# Designing a minibinder against a putative lumazine-binding protein

The target, a putative lumazine-binding protein from bacterium A37T11: MKMIVTPLFSAFIIFTSFTASKADGKPSNVSAVNNTLAQYVATVTQGRADHLDQLFSDSFTQRINGSGKANTFNKSQTIGLLKANKNIQQQCTTTFSIVDENNGCSIAKVEMKYPSFTKVDYVTITKDEKGYQVSQVVTTFK

The starting design, an 81-residue minibinder: MYLDMVRNMLNNAKGKPVSNGEILERNLQVILLMSPKEQKKAEEILIKFLKEQGVEVDEKKFRKKFKKAVKKAEKYAKENQ

Predicted complex (target, then binder):
């Protein structure tokens, strides 16, 4: 089942850069899952490196699936790489949506289209006693 | 494709302060997906970029650093699998 959740929230964040004020809000609030997803997207596309320890679960892993090779990274390794990209804005067109969800687990698809390739992140967002966090990312390319 | 990813990352960093270590770390995840031939080309691309940005680069020292960074990252990735 394909669910397009991004048109209301993510399109504003990605296509127009993060310039919108979060204090003067639309009366329609973004769900906690959408907030977590938006924070993840801002981290990977805008170089936002604040509060990464809260964004990712302690058991977080990222698998990067290339053509014929894959590598897995843990939370501290992933945060280190994201901090190295602090304030580096990606020149890509980004779309994202929730593609499945069940009882405190949401799977999102984030597509980052560059001129000659697309980076696709499948992002698992889970709820526990600490709230919603990114617990897994699988990255592939096309 | 992976070389294009490196080139894109470098284009995003044009005109901004950069060090030898930062440029390696920013590209490491993609470099680890490359074949040895592609890694050699990526190394050359990174050196050229640093020179174009006016960063002093000792090519022999940078190539040693590149090789060590890849080896270290491969060890960490293997330990997490």
């Amino acid at each position: 089942m394909k669910m397009i959740v991004t048109p209301l929230f993510s399109a504003f964040i990605i296509f127009t850069s993060f310039t919108a004020s979060k204090a003067d809000g639309k009366p329609s609030n973004v769900s906690a899952v959408n907030n977590t997803l938006a924070q993840y997207v801002a981290t990977v596309t805008q170089g936002r490196a604040d509060h990464l320890d809260q964004l990712f679960s302690d058991s977080f892993t990222q698998r990067i699936n290339g053509s014929g090779k894959a590598n897995t990274f843990n939370k501290s390794q992933t945060i280190g790489l994201l901090k190295a990209n602090k304030n580096i804005q990606q020149q890509c067109t980004t779309t994202f949506s929730i593609v499945d969800e069940n009882n405190g687990c949401s799977i999102a698809k984030v597509e980052m289209k560059y001129p000659s390739f697309t980076k696709v992140d499948y992002v698992t967002i889970t709820k526990d006693e600490k709230g919603y966090q990114v617990s897994q990312v699988v990255t592939t390319f096309k | 494709m992976y070389l294009d990813m490196v080139r894109n990352m470098l284009n995003n960093a044009k005109g901004k302060p950069v060090s030898n270590g930062e440029i390696l770390e920013r590209n490491l995840q993609v470099i680890l997906l490359m074949s040895p031939k592609e890694q050699k080309k990526a190394e050359e691309i990174l050196i050229k970029f640093l020179k174009e940005q006016g960063v002093e680069v000792d090519e022999k020292k940078f190539r040693k650093k590149f090789k060590k960074a890849v080896k270290k990252a491969e060890k960490y990735a293997k330990e997490n699998q």

The site on the target combined strand residues, including I64, F73, Y114, F117 and F141, with a helix bearing Q77, G80, L81, A84 and N85. Loop residues such as S67, Q90 and Q91 offered polar partners. Both the structures and the changes in binding described here were computed, not measured in a laboratory. Each trial edited the best design so far and was compared with it.

## Trial 1: R26->Q

R26->Q was computed to be favorable and was kept. In the binder's second helix, arginine had hydrogen-bonded to the backbone of target A84 and rested against A84, N85 and I88. Glutamine preserved all of this except the contact with I88, suggesting that the position needed neither arginine's reach nor its charge.

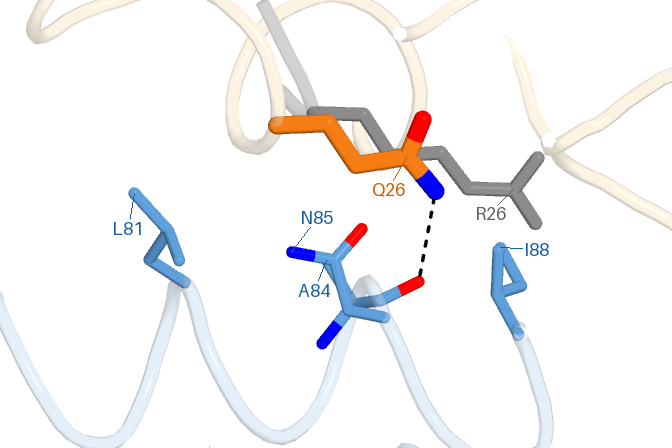
R26->Q, with the old side chain in gray, the new one in orange, and target L81, A84, N85 and I88 in blue. In every panel, a dashed line is a polar contact in that particular model; some don't hold up in repeat predictions, and the text doesn't count them.

## Trial 2: M5->L

M5->L ranked far lower and was dropped. Methionine, in the binder's first helix, had lain against target F117 and F141, whereas the leucine variant could not be placed reliably on the target. Both side chains are hydrophobic, so shape was the likely difficulty: leucine's forked end may have fitted poorly against the two rings.

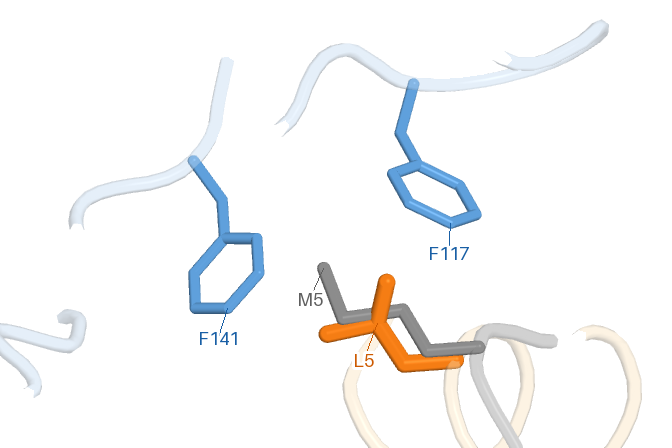
M5->L beside target F117 and F141.

## Trial 3: Y76->E

With Y76->E, predicted affinity increased, and the edit was carried forward. Tyrosine, in the binder's fourth helix, had leaned on target F73, N74 and Q77. Glutamate exchanged that packing for a hydrogen bond to Q77, and the backbone of binder L32 gained one to target K69. A carboxylate accepts hydrogen bonds readily and may have suited this fairly polar patch better than a ring.

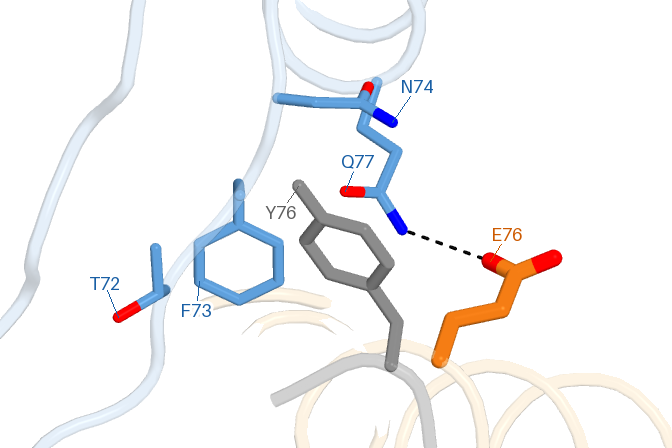
Y76->E with target T72, F73, N74 and Q77.

## Trial 4: M5->I

M5->I scored about level with the best design so far and was not adopted here. Isoleucine maintained the contacts with target F117 and F141, while binder M9 came to touch target Y114. Since isoleucine and leucine are isomers, their different outcomes suggest that the location of the branch mattered more than size.

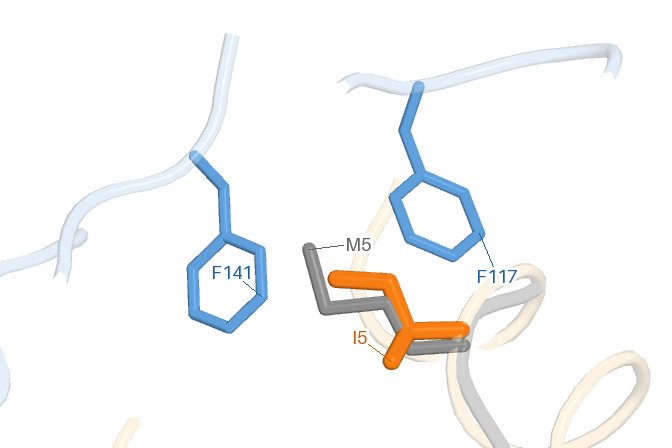
M5->I next to target F117 and F141.

## Trial 5: L33->N

L33->N was predicted to bind much worse, so leucine stayed. From the binder's second helix, it had nestled against target I64, G66 and F141, with its backbone hydrogen-bonded to S67. Asparagine gave no dependable binding arrangement. Burying an amide in this nonpolar patch would probably cost hydrogen bonds to water without replacing them.

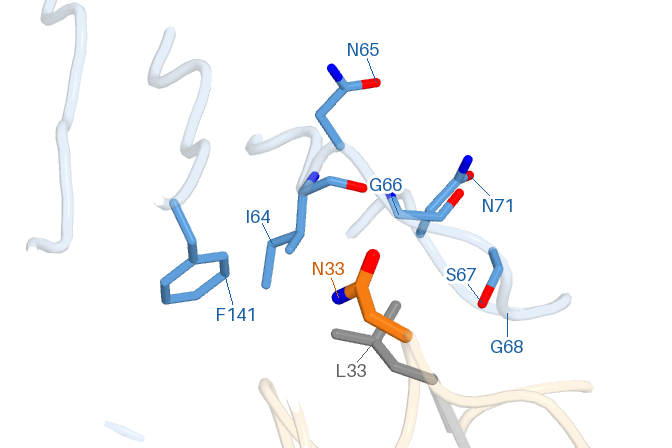
L33->N among target I64, G66, S67, F141 and their neighbors.

## Trial 6: Y2->F

Y2->F scored far below the best design so far and was discarded. In the first helix, tyrosine had hydrogen-bonded to the side chain and backbone of target S67. Phenylalanine lost these bonds and touched target G66 and F141. Other contacts rearranged: binder Q29 gained a hydrogen bond to target Q62, while binder L32 lost its bond to target K69. The edit removed only a hydroxyl, which points to that group as an anchor.

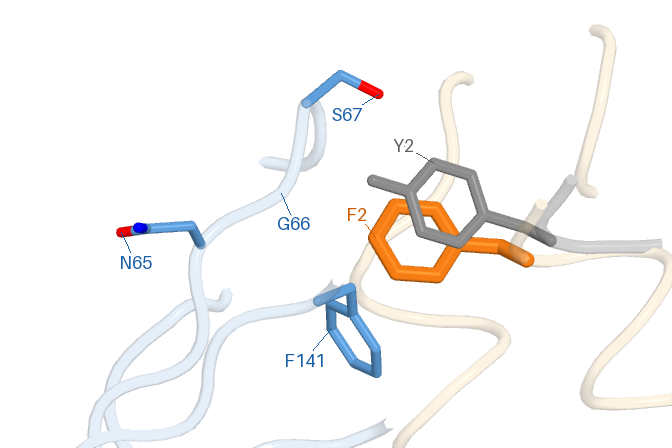
Y2->F near target N65, G66, S67 and F141.

## Trial 7: M5->I + E25->T

M5->I + E25->T ranked higher, and both edits were kept. Isoleucine again lay against target F117 and F141. In the second helix, threonine retained glutamate's contacts with target L81 and A84 but not G80. Binder M9 also reached target Y114 and F117, and binder Q29 hydrogen-bonded to target Q62.

Because M5->I alone had been neutral in the same design, the gain presumably came from E25->T or from the combination. A small, uncharged side chain may sit more comfortably against leucine and alanine than a carboxylate does.

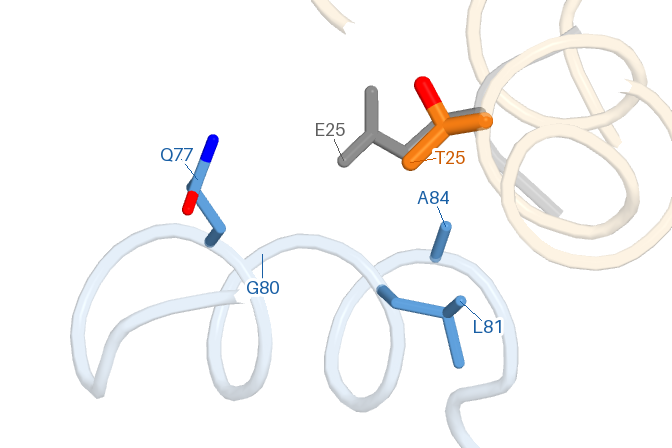
E25->T facing target Q77, G80, L81 and A84.

## Trial 8: T25->F

Predicted affinity decreased sharply with T25->F, and threonine remained. Phenylalanine touched target G80 as well as L81 and A84, but binder M9 lost target Y114 and F117, and binder E22 lost target A84. The bulky ring may have wedged the binder away from its other contacts.

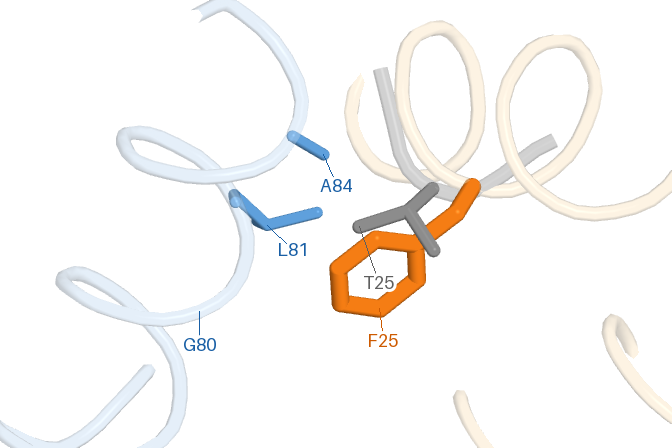
T25->F with target G80, L81 and A84.

## Trial 9: Q26->L

Q26->L left predicted affinity about unchanged and was not retained. Leucine still met target A84 and N85 but could not hydrogen-bond to the A84 backbone. Binder M9 also lost its aromatic partners, and binder N12 its bond to the backbone of target Q91. The contacts do not explain why these losses cost so little.

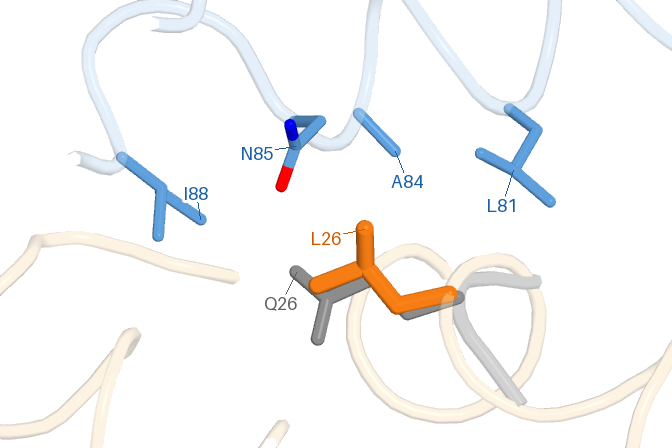
Q26->L alongside target L81, A84, N85 and I88.

## Trial 10: L33->D

L33->D was computed to be strongly unfavorable and was rejected. Leucine had covered target I64, G66 and F141, and with aspartate no reliable complex emerged. Charged groups are especially costly to remove from water. Together with the asparagine result, this argued that the position needed a hydrophobic side chain.

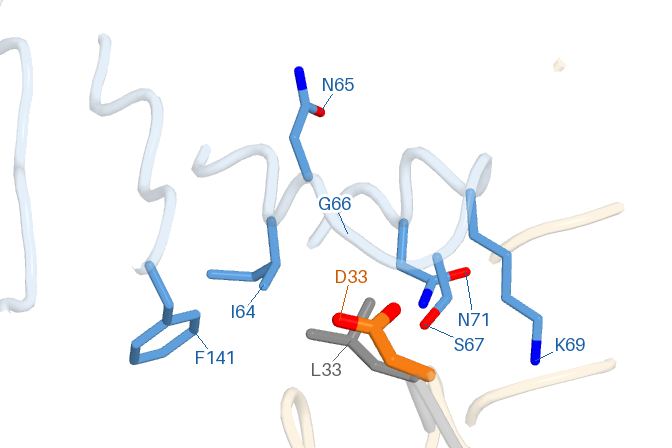
L33->D, superimposed on the earlier design's pose, with target I64, G66, S67, F141 and nearby residues.

## Trial 11: A77->H

A77->H ranked much lower and was set aside. Alanine, in the binder's fourth helix, had touched target N71. Histidine kept that contact and added hydrogen bonds to the backbones of target A70 and T72. However, binder L32, L33 and N80 lost their bonds to target K69, S67 and T72, respectively. Making room for the ring seems to have disrupted more valuable interactions than it supplied.

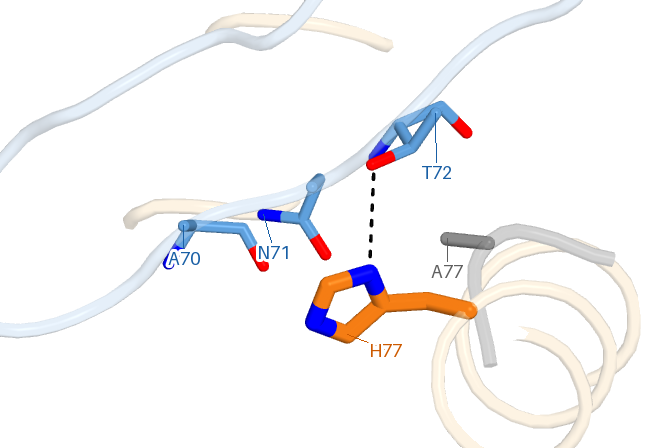
A77->H beside target A70, N71 and T72.

## Trial 12: M1->W

M1->W scored below the best design so far, so methionine was retained. At the binder's N-terminus it had touched only target F141, whereas tryptophan spread over F117, F141 and K142. The broader contact does not account for the decline, though a rigid ring system may have been harder to accommodate than a flexible chain.

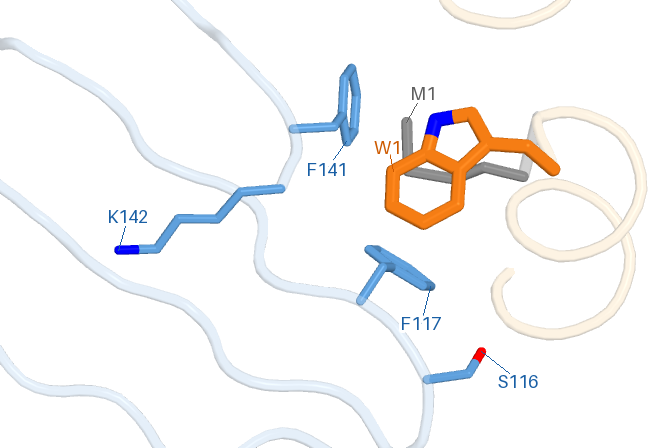
M1->W near target S116, F117, F141 and K142.

## Trial 13: N12->R + Q29->W

N12->R + Q29->W was predicted to bind far worse, and neither edit was kept. In the first helix, asparagine had hydrogen-bonded to target Q90 and the backbone of Q91; arginine touched both but bonded only to the Q91 side chain. In the second helix, tryptophan gave up glutamine's hydrogen bond to target Q62 and contact with F73, kept I64 and L81, and reached F141.

The binder shifted as a whole, with its Y2 losing a hydrogen bond to target S67. Crowding by tryptophan is a plausible cause, but neither edit was tested alone.

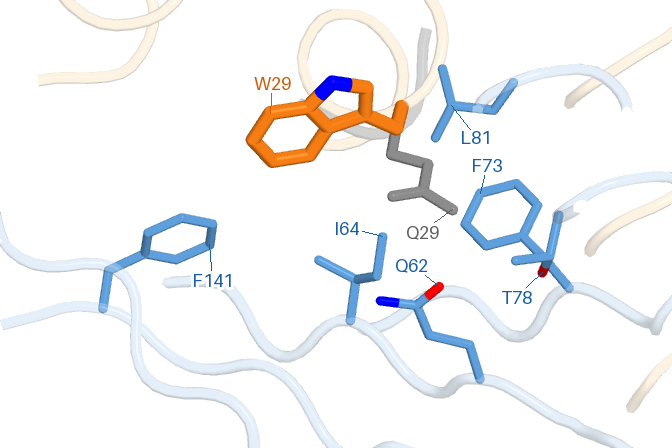
Q29->W among target Q62, I64, F73, T78, L81 and F141.

## Trial 14: L32->F

L32->F brought a large decrease in predicted affinity and was dropped. This second-helix residue kept its backbone hydrogen bond to target K69, but its side chain moved from target F73 to N71. Binder E22 and N80 also lost their packing against target A84 and T72, respectively. The larger ring probably could not occupy leucine's place beside F73.

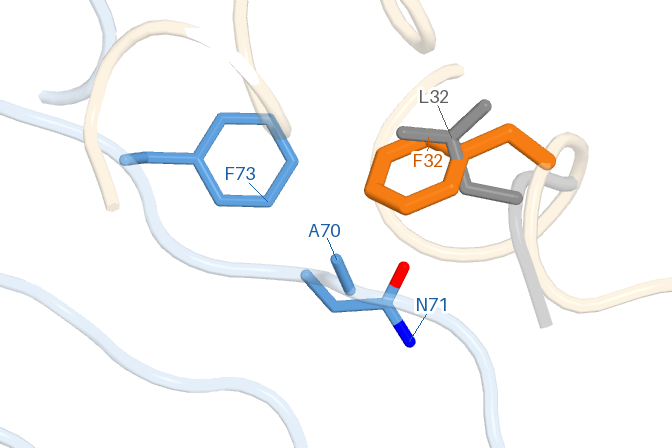
L32->F with target A70, N71 and F73.

## Trial 15: N8->A

N8->A scored above the best design so far and was carried forward. Asparagine, in the first helix, had rested on target Y114 and F117, while alanine touched only F117. Binder N11 gained hydrogen bonds to target Q91, although binder M9 lost target F117. A methyl group may have suited the aromatic surface better than an amide, and alanine also favors helices more than asparagine does.

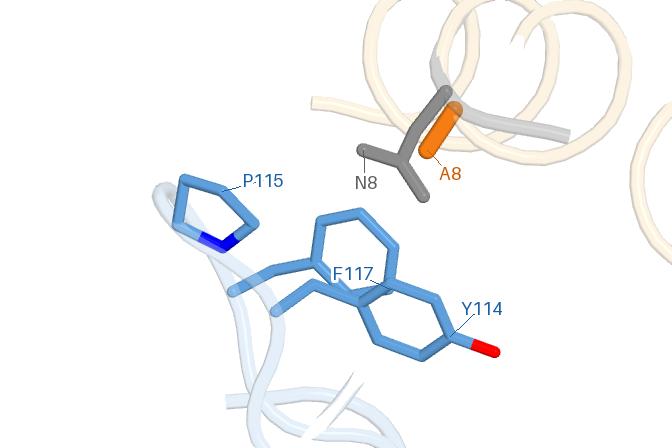
N8->A facing target Y114, P115 and F117.

## Trial 16: N80->L

N80->L was computed to be roughly neutral, and asparagine stayed. From the binder's fourth helix, it had hydrogen-bonded to target Q77 and the backbone of T72. Leucine instead lay along target T72, F73 and N74, while binder V30 lost touch with target F141. The new packing apparently made up for what was lost.

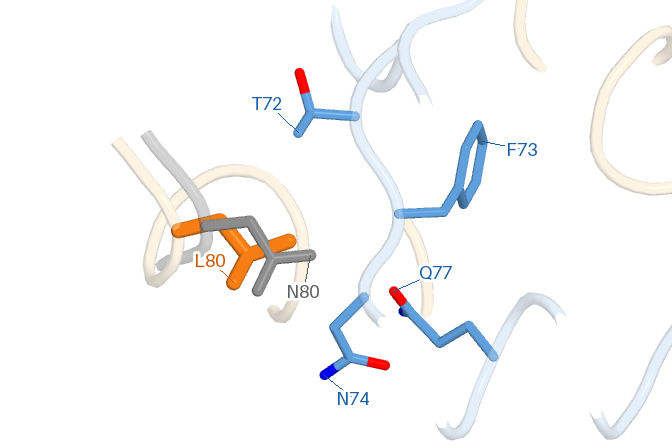
N80->L next to target T72, F73, N74 and Q77.

## Trial 17: T25->Q

T25->Q ranked about the same and was not adopted. Glutamine kept target L81 and A84, reached G80 and hydrogen-bonded to its backbone. Binder A8, A77 and Q81 also gained contacts, while binder V30 lost target F141. The position thus seemed to tolerate a longer, flexible side chain, although the added contacts brought no clear predicted benefit.

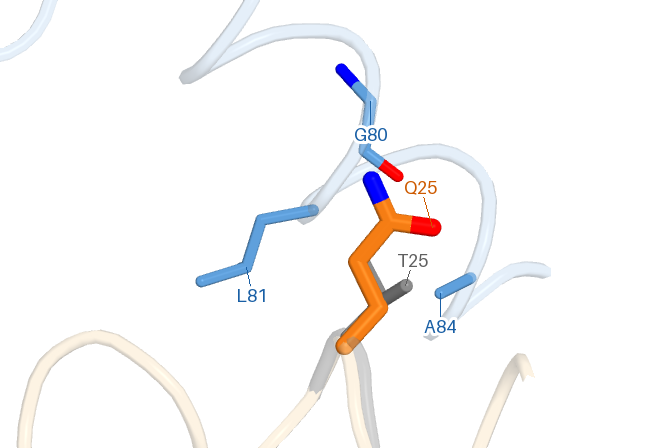
T25->Q beside target G80, L81 and A84.

## Trial 18: M9->Y

M9->Y was predicted to bind better and was kept. Methionine, in the first helix, had pressed against target Y114, whereas tyrosine only grazed Q90, Y114, K119 and F141. Binder A8 gained contact with target Y114, and binder Q81 hydrogen-bonded to the backbone of target A70, while binder N11 lost its backbone bond to target Q91. Tyrosine's light contacts do not explain the gain, which may have been indirect.

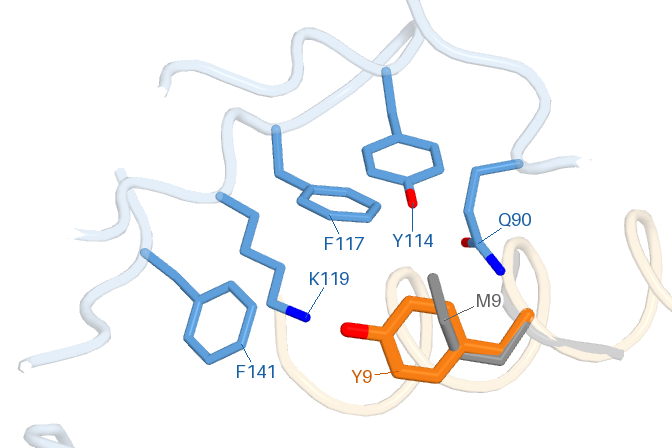
M9->Y among target Q90, Y114, F117, K119 and F141.

## The final design

The best design overall came from trial 18 and carried M5->I + N8->A + M9->Y + E25->T + R26->Q + Y76->E. It ranked far higher than the starting design, and its interface was predicted with confidence.

Its sequence: MYLDIVRAYLNNAKGKPVSNGEILTQNLQVILLMSPKEQKKAEEILIKFLKEQGVEVDEKKFRKKFKKAVKKAEKEAKENQ

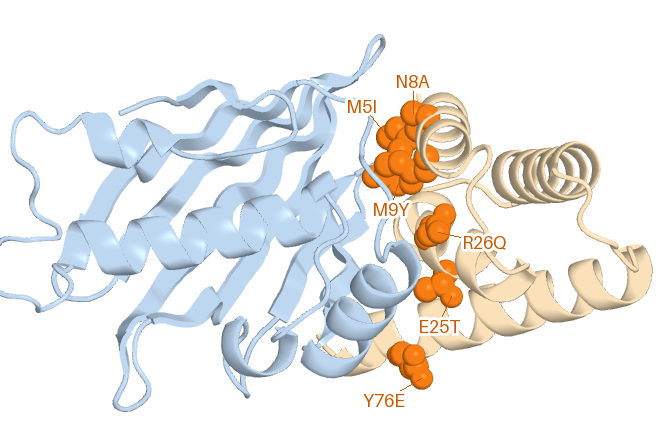
The final complex, with the target in pale blue, the binder in pale orange and the side chains that differ from the start as orange spheres.

## What this target wants from a binder

The predictions favor a hydrophobic center with closely matched shapes. Binder L33 covered target I64, G66 and F141, and binder L32 met target F73; leucine was preferred at both. Against target F117 and F141, binder position 5 accepted isoleucine or methionine but not leucine. Nearby on the binder, alanine was favored at 8, tyrosine at 9 and methionine over tryptophan at 1.

Around that center, they favor well-placed polar groups. Binder Y2 appeared to need its hydroxyl for target S67, and binder E76 suited target Q77. Binder Q29 and N12 hydrogen-bonded to target Q62 and Q90, respectively, though their separate importance was untested. Other binder positions allowed a choice: threonine or glutamine at 25, glutamine or leucine at 26, and asparagine or leucine at 80.

The predictions disfavor polar or charged side chains at binder position 33, rings at 25, 32 and 77, and the pair N12->R + Q29->W. Larger side chains often added local contacts while costing others elsewhere, so an edit is best judged across the whole interface.